# Fitting a minibinder to a DUF1127 protein

How do you grip a small helical surface where oily side chains sit beside charged and polar ones? Covering a hydrocarbon usually pays, while taking water away from a charge has a price, and a binder has to settle both accounts at once. Our target is a DUF1127 domain-containing protein from Rhodobacterales.

Here is its sequence: MASITTNTTTRDTFFANLRASVADAFRSAVQMRQYRATVTQLSALSTRELDDLGIARCEIKSVSRTAVYGI

And here is our starting minibinder, 81 residues long: SRELYEAVALVLPSRFKHGAPLGYWRKRFRLRGFSVTIELRREGENVVARMFFRGRVHTLRFPADDVERFQRFFAEVLLNA

Modelled complex:
Amino acid sequence: MASITTNTTTRDTFFANLRASVADAFRSAVQMRQYRATVTQLSALSTRELDDLGIARCEIKSVSRTAVYGI
Amino acid sequence: SRELYEAVALVLPSRFKHGAPLGYWRKRFRLRGFSVTIELRREGENVVARMFFRGRVHTLRFPADDVERFQRFFAEVLLNA
Repeated sequence: MASITTNTTTRDTFFANLRASVADAFRSAVQMRQYRATVTQLSALSTRELDDLGIARCEIKSVSRTAVYGI
Repeated sequence: SRELYEAVALVLPSRFKHGAPLGYWRKRFRLRGFSVTIELRREGENVVARMFFRGRVHTLRFPADDVERFQRFFAEVLLNA
């Protein structure tokens, strides 16, 4: 029984890194959809409604980014 | 609409940066598609929050310095009501 043990770690690392990269891309896509939807919904509110929420119209993108991305 | 509820649940609690009001605070938010009333009452080192949403009353008592617990409560009421 021959085993190519020295290269298994390198190949497993490659696929793990590829899997992580795909997961990050998917997570980023989900977050971008949430961000866009949040900006769209808040932008459609009147200035009066935004004032009730404590949000200035110029803050909509900043507040949405913080809510979705944490920063 | 559900999308509006989700947007509000994500952003509004972060606007209560100092979510422990002095004494008593009450406000009704009338937005397109829903209305919610929030009442905060300071009781020593704790705050009692009451949310009146869709005909139900939701109550949370939390330490005045625990803004994150209030934020989770707010989101849970809006998203799960």

Every structure here is computed, and every outcome comes from comparing predicted interfaces rather than from measurement.

At the start, the binder's first helix lies against target residues including T38, Q41, L45 and V63, while its first strand meets target E49, D52 and L53. Each variant is made from, and compared with, the best design so far, which I call the parent.

## The second strand and the first helix

In terms of predicted binding, F34I is an improvement over the parent. Neither side chain at this second-strand position keeps hold of the target. Elsewhere, binder L10 gains contact with target A67, and binder R32 forms a salt bridge with target E49 as binder L31 loses its packing there. I infer an indirect adjustment of the fold, and we carry F34I forward.

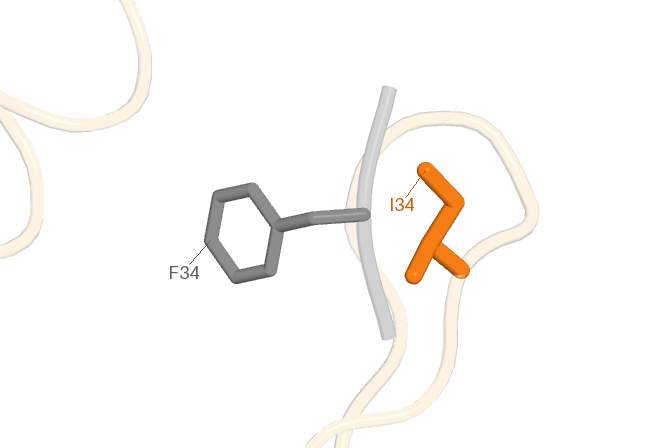
F34I, with the old side chain gray and the new one orange; target residues, blue in these close-ups, are too distant to appear here. These views use one predicted model apiece and draw its polar contacts as dashes; the description keeps to bonds found in a majority of the models.

Introducing E3R sharply decreases the predicted affinity. In the parent, E3 rests against target Q41 near the start of the binder's first helix; with arginine, the binder has no reliable placement. The reversed charge or the extra length could be responsible.

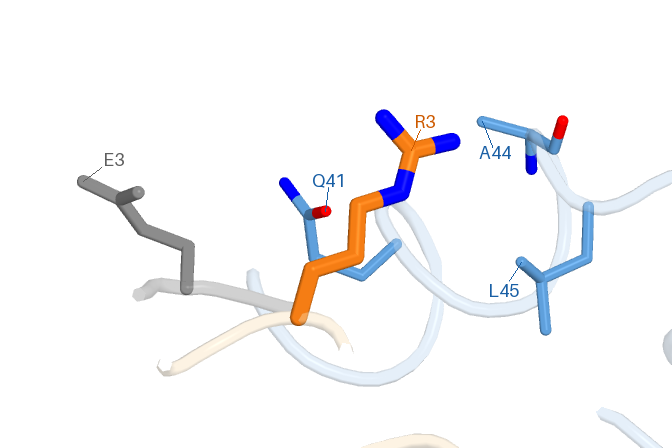
E3R laid onto the parent's pose, with target Q41, A44 and L45.

The L4E+V11S mutant is expected to bind far less avidly than the parent. On the same helix, L4 covers target Q41 and L45, and V11 covers target L42 and V63. The variant finds no convincing pose, plausibly because polar groups make poor partners for these largely oily surfaces, though we cannot divide the blame.

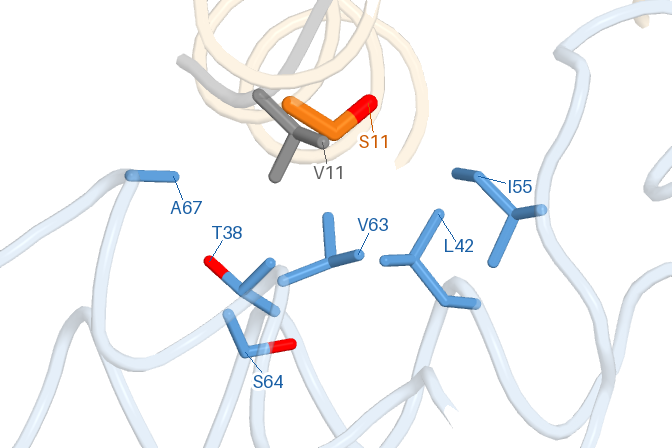
V11S, with target residues including L42, I55 and V63.

If I had to sum up the prediction for A7E, it would be much worse. The binder's alanine tucks its methyl group against target T38 and Q41, and with glutamate the docking becomes uncertain. A long, charged side chain probably lacks both room and water there.

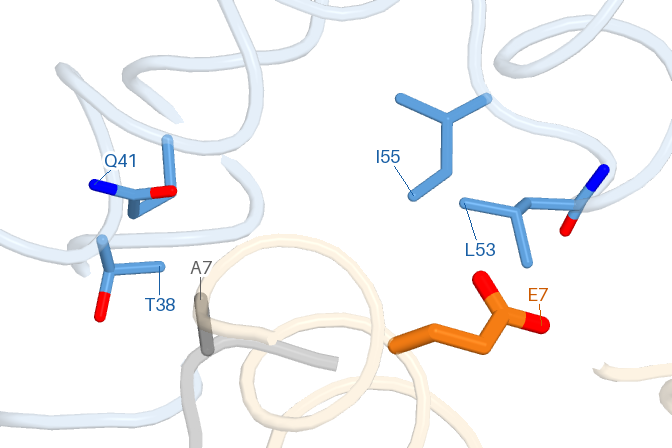
A7E laid onto the parent's pose, with target T38, Q41, L53 and I55.

## The loop beside target E49

The R32M change seems to do essentially nothing to predicted binding. In this binder loop, arginine makes a hydrogen bond to the backbone of target A44 and a salt bridge with target E49. Methionine gives up both but keeps the backbone hydrogen bond to E49, which suggests that the charge is dispensable. The parent keeps R32.

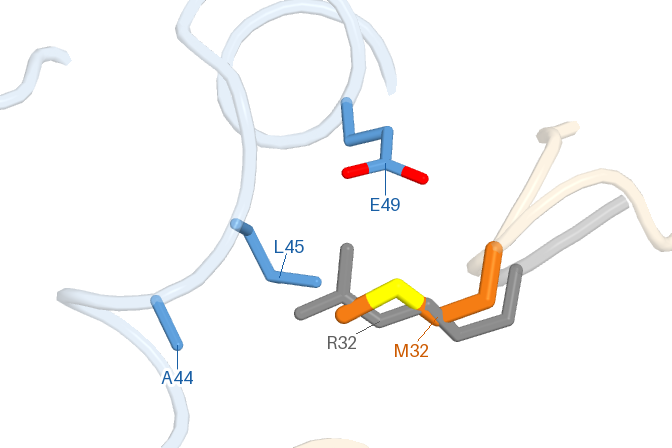
R32M beside target A44, L45 and E49.

For modelled binding, L12E+R32L is a large step backward. The parent's helix residue L12 touches target L53, and its R32 holds target A44 and E49; the variant cannot be placed with confidence. Since methionine is tolerated at position 32, I suspect the new carboxylate beside L53, but leucine in the loop is not tested alone.

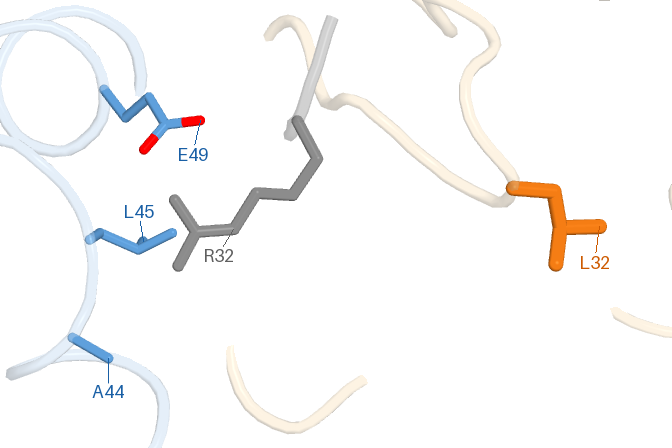
R32L laid onto the parent's pose, with target A44, L45 and E49.

## Along the face of the first helix

With L10R+W25F introduced, the predicted affinity falls steeply. Binder L10 lies against target Q34 and A67, whereas W25, on the first strand, has no lasting target contact. No clear binding arrangement emerges. Arginine may spoil a nonpolar contact, the smaller ring may unsettle the binder's fold, or both.

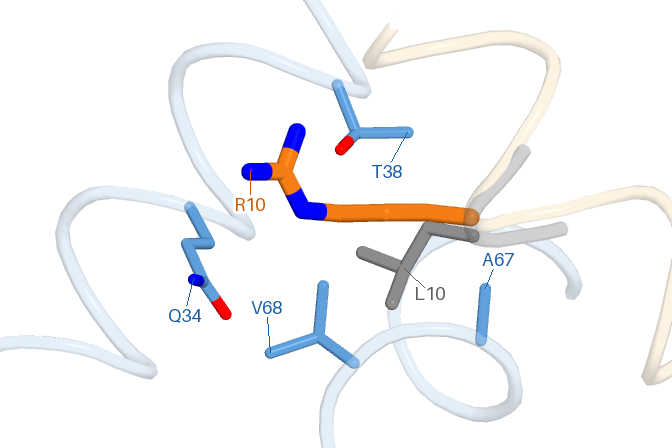
L10R with target Q34, T38, A67 and V68.

Introducing E3H+L12E greatly lowers the computed affinity. These mutations replace binder side chains that meet target Q41 and L53, respectively, and leave the pose unresolved. Both variants containing L12E fare badly, which fits a penalty for putting charge against leucine. But position 3 is also sensitive on its own, so either could be the cause.

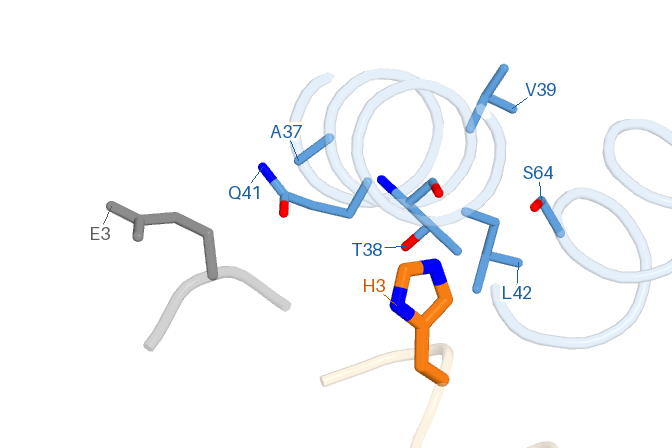
E3H laid onto the parent's pose, with target residues including T38, Q41 and L42.

The A7I+L12I mutant is predicted to bind less avidly than the parent. Binder I7 reaches target A37 and L42 as well as T38 and Q41, while I12 only grazes target L53. Binder S14 and H18 pick up target A67 and T66, but binder L4 loses its packing against Q41, and R32 loses its hydrogen bonds to target A44 and E49. Binder R30 also comes near the like-charged target R48. The added packing apparently fails to repay these disturbances.

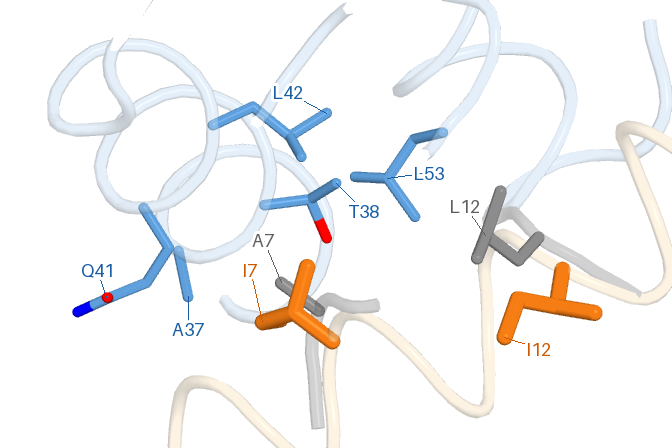
A7I+L12I with target A37, T38, Q41, L42 and L53.

My short summary of the prediction for A7D is far worse. Where the binder's alanine fits against target T38 and Q41, aspartate yields no trustworthy pose. Shortening the acid does not rescue it, so I infer that a carboxylate of either length suits this spot poorly.

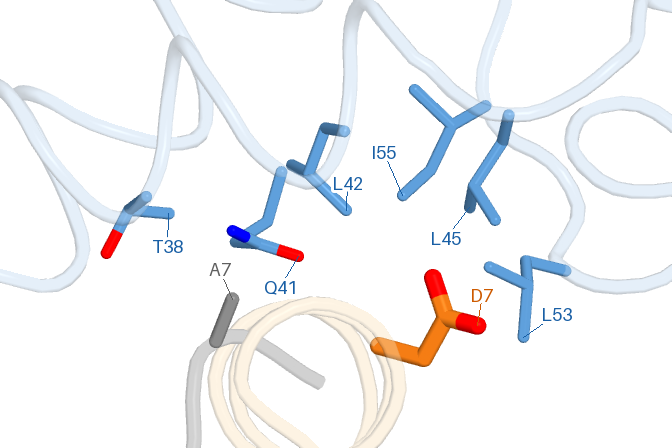
A7D laid onto the parent's pose, with target residues including T38, Q41 and L42.

The V8M change seems to hurt predicted binding. Binder V8 just brushes target L53, and methionine, despite its length, makes no persistent contact. Binder L31 regains target E49 while L10 loses target A67, reversing part of what accompanies F34I. Perhaps the compact valine helps seat the helix.

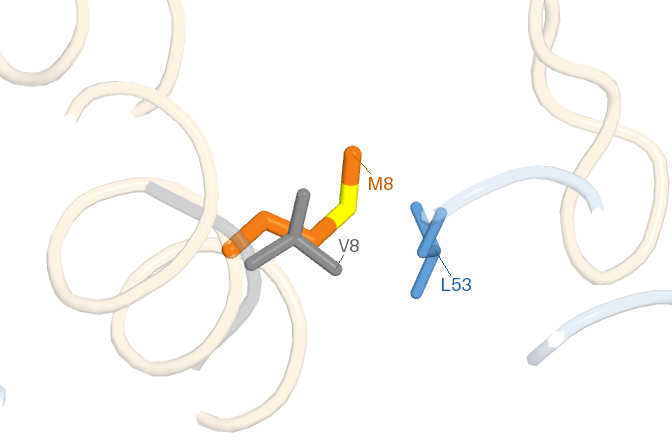
V8M with target L53.

As for computed binding, L10F is a major step back from the parent. The binder's leucine fits against target Q34 and A67, but phenylalanine leaves no well-defined complex. Both are hydrophobic, so the likely difficulty is the size and rigidity of the ring.

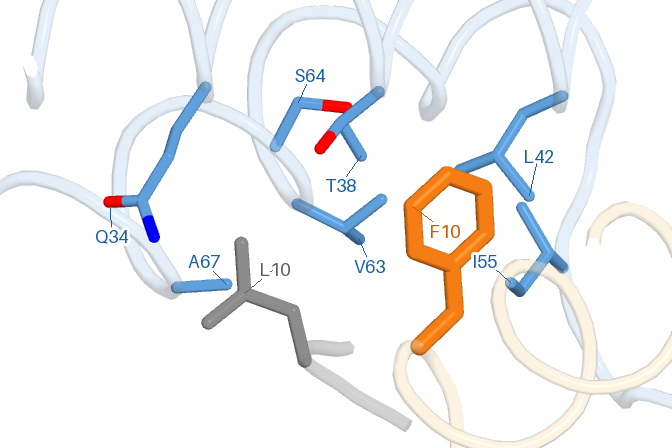
L10F laid onto the parent's pose, with target residues including Q34, T38 and A67.

## The strands, loops and helix ends

With L22D+F53V introduced, the predicted affinity rises substantially. Binder position 22 is in a loop and position 53 is on the third strand, and neither steadily touches the target before or after. The only gain is binder K27 settling against target L53, which hardly explains so large an effect. The fold may be better organized, but neither mutation can claim the credit alone. Both join the parent.

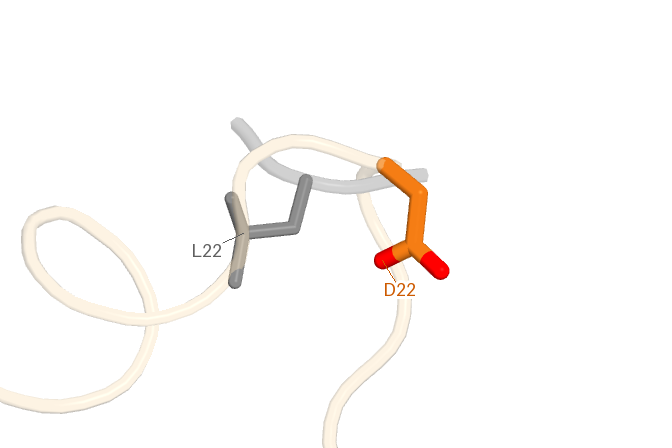
L22D, with the old binder laid onto the new pose and no target residue near enough to draw.

Introducing E3S+L31N cuts the expected affinity severely. Binder E3 leans on target Q41, while L31, on the first strand, lightly touches target L45 and E49. With these small polar replacements, the binder's position is in doubt. Serine may be too short, and asparagine may weaken a hydrophobic edge; the effects are not separated.

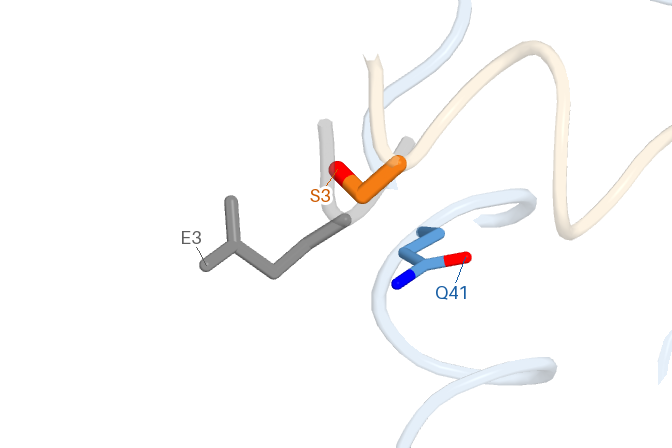
E3S beside target Q41.

The L4K+K27Y mutant should, by prediction, bind much less avidly than the parent. Binder K4 retains the backbone hydrogen bond to target Q41 and the contact with L45, trading packing on Q41 for a salt bridge with target E49. On the strand, Y27 hydrogen-bonds to the backbone of target L53, a residue the lysine rests against.

The pose also shifts. Binder L31 reaches L53, but F29 loses its packing on target D52, and binder R30 and R32 lose their backbone hydrogen bonds to target D52 and E49. The new polar contacts seem a poor exchange for that alignment.

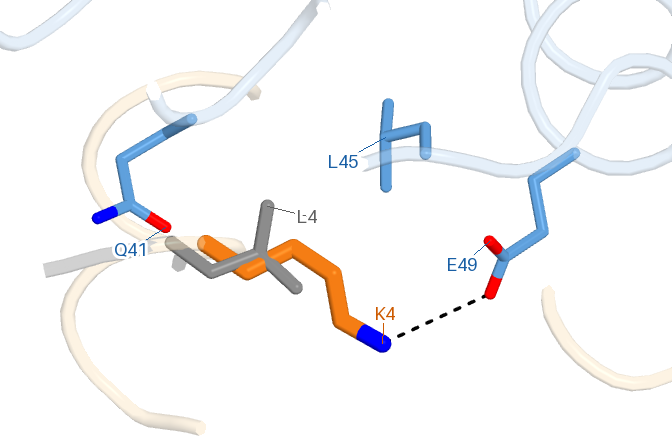
L4K with target Q41, L45 and E49.

In a word, the prediction for P13F+R15F is better. On the binder's first helix, R15 makes a hydrogen bond to the backbone of target G54, whereas F15 lies against hydrophobic target I55 and V63. Binder H18 and L31 also gain contact with target T66 and L45, respectively. Position 13 has no regular target partner either way, though removing proline may steady the helix. Either mutation could contribute, and we keep both.

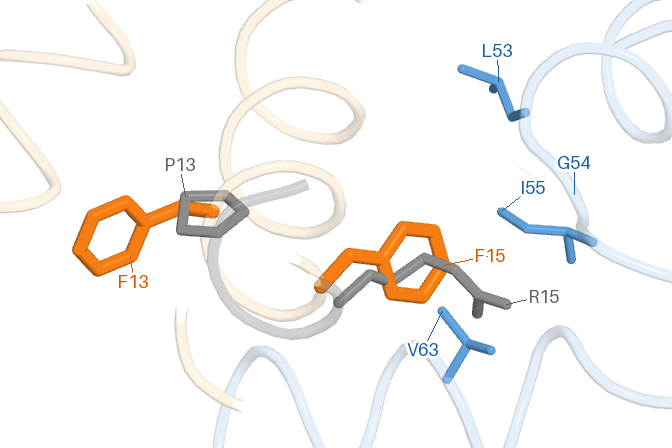
P13F+R15F with target L53, G54, I55 and V63.

## The whole interface

The best design overall carries P13F+R15F+L22D+F34I+F53V. It is predicted to bind far better than the start, with a confidently modelled interface.

Here is its sequence: SRELYEAVALVLFSFFKHGAPDGYWRKRFRLRGISVTIELRREGENVVARMFVRGRVHTLRFPADDVERFQRFFAEVLLNA

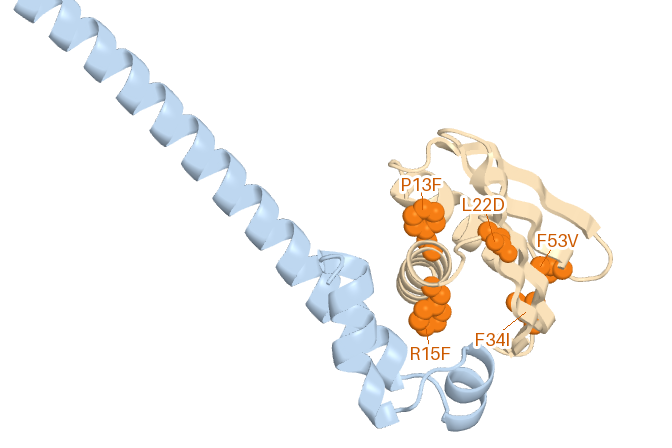
The final complex, with the target pale blue, the binder pale orange and the side chains that differ from the start as orange spheres.

So what does this target want? The predictions favor a mostly hydrophobic helix face with carefully sized side chains: binder L4 on target Q41 and L45, a small A7 on T38 and Q41, V8 on L53, L10 on A67, and V11 on V63. They favor keeping binder E3 beside target Q41 and leucine at binder position 12. An aromatic F15 over target I55 and V63 does well in company with F13.

Alongside the helix, binder K27, F29 and L31 offer hydrocarbon surface to target L53, D52 and L45, while binder positions 30 and 32 make backbone hydrogen bonds to target D52 and E49. Position 32 accepts either arginine or methionine. Away from the interface, the predictions prefer binder I34, and D22 paired with V53.

They disfavor acids at binder position 7, arginine at 3, methionine at 8 and phenylalanine at 10. They also disfavor combinations that put charge on the helix's oily face, even when a new salt bridge comes with it.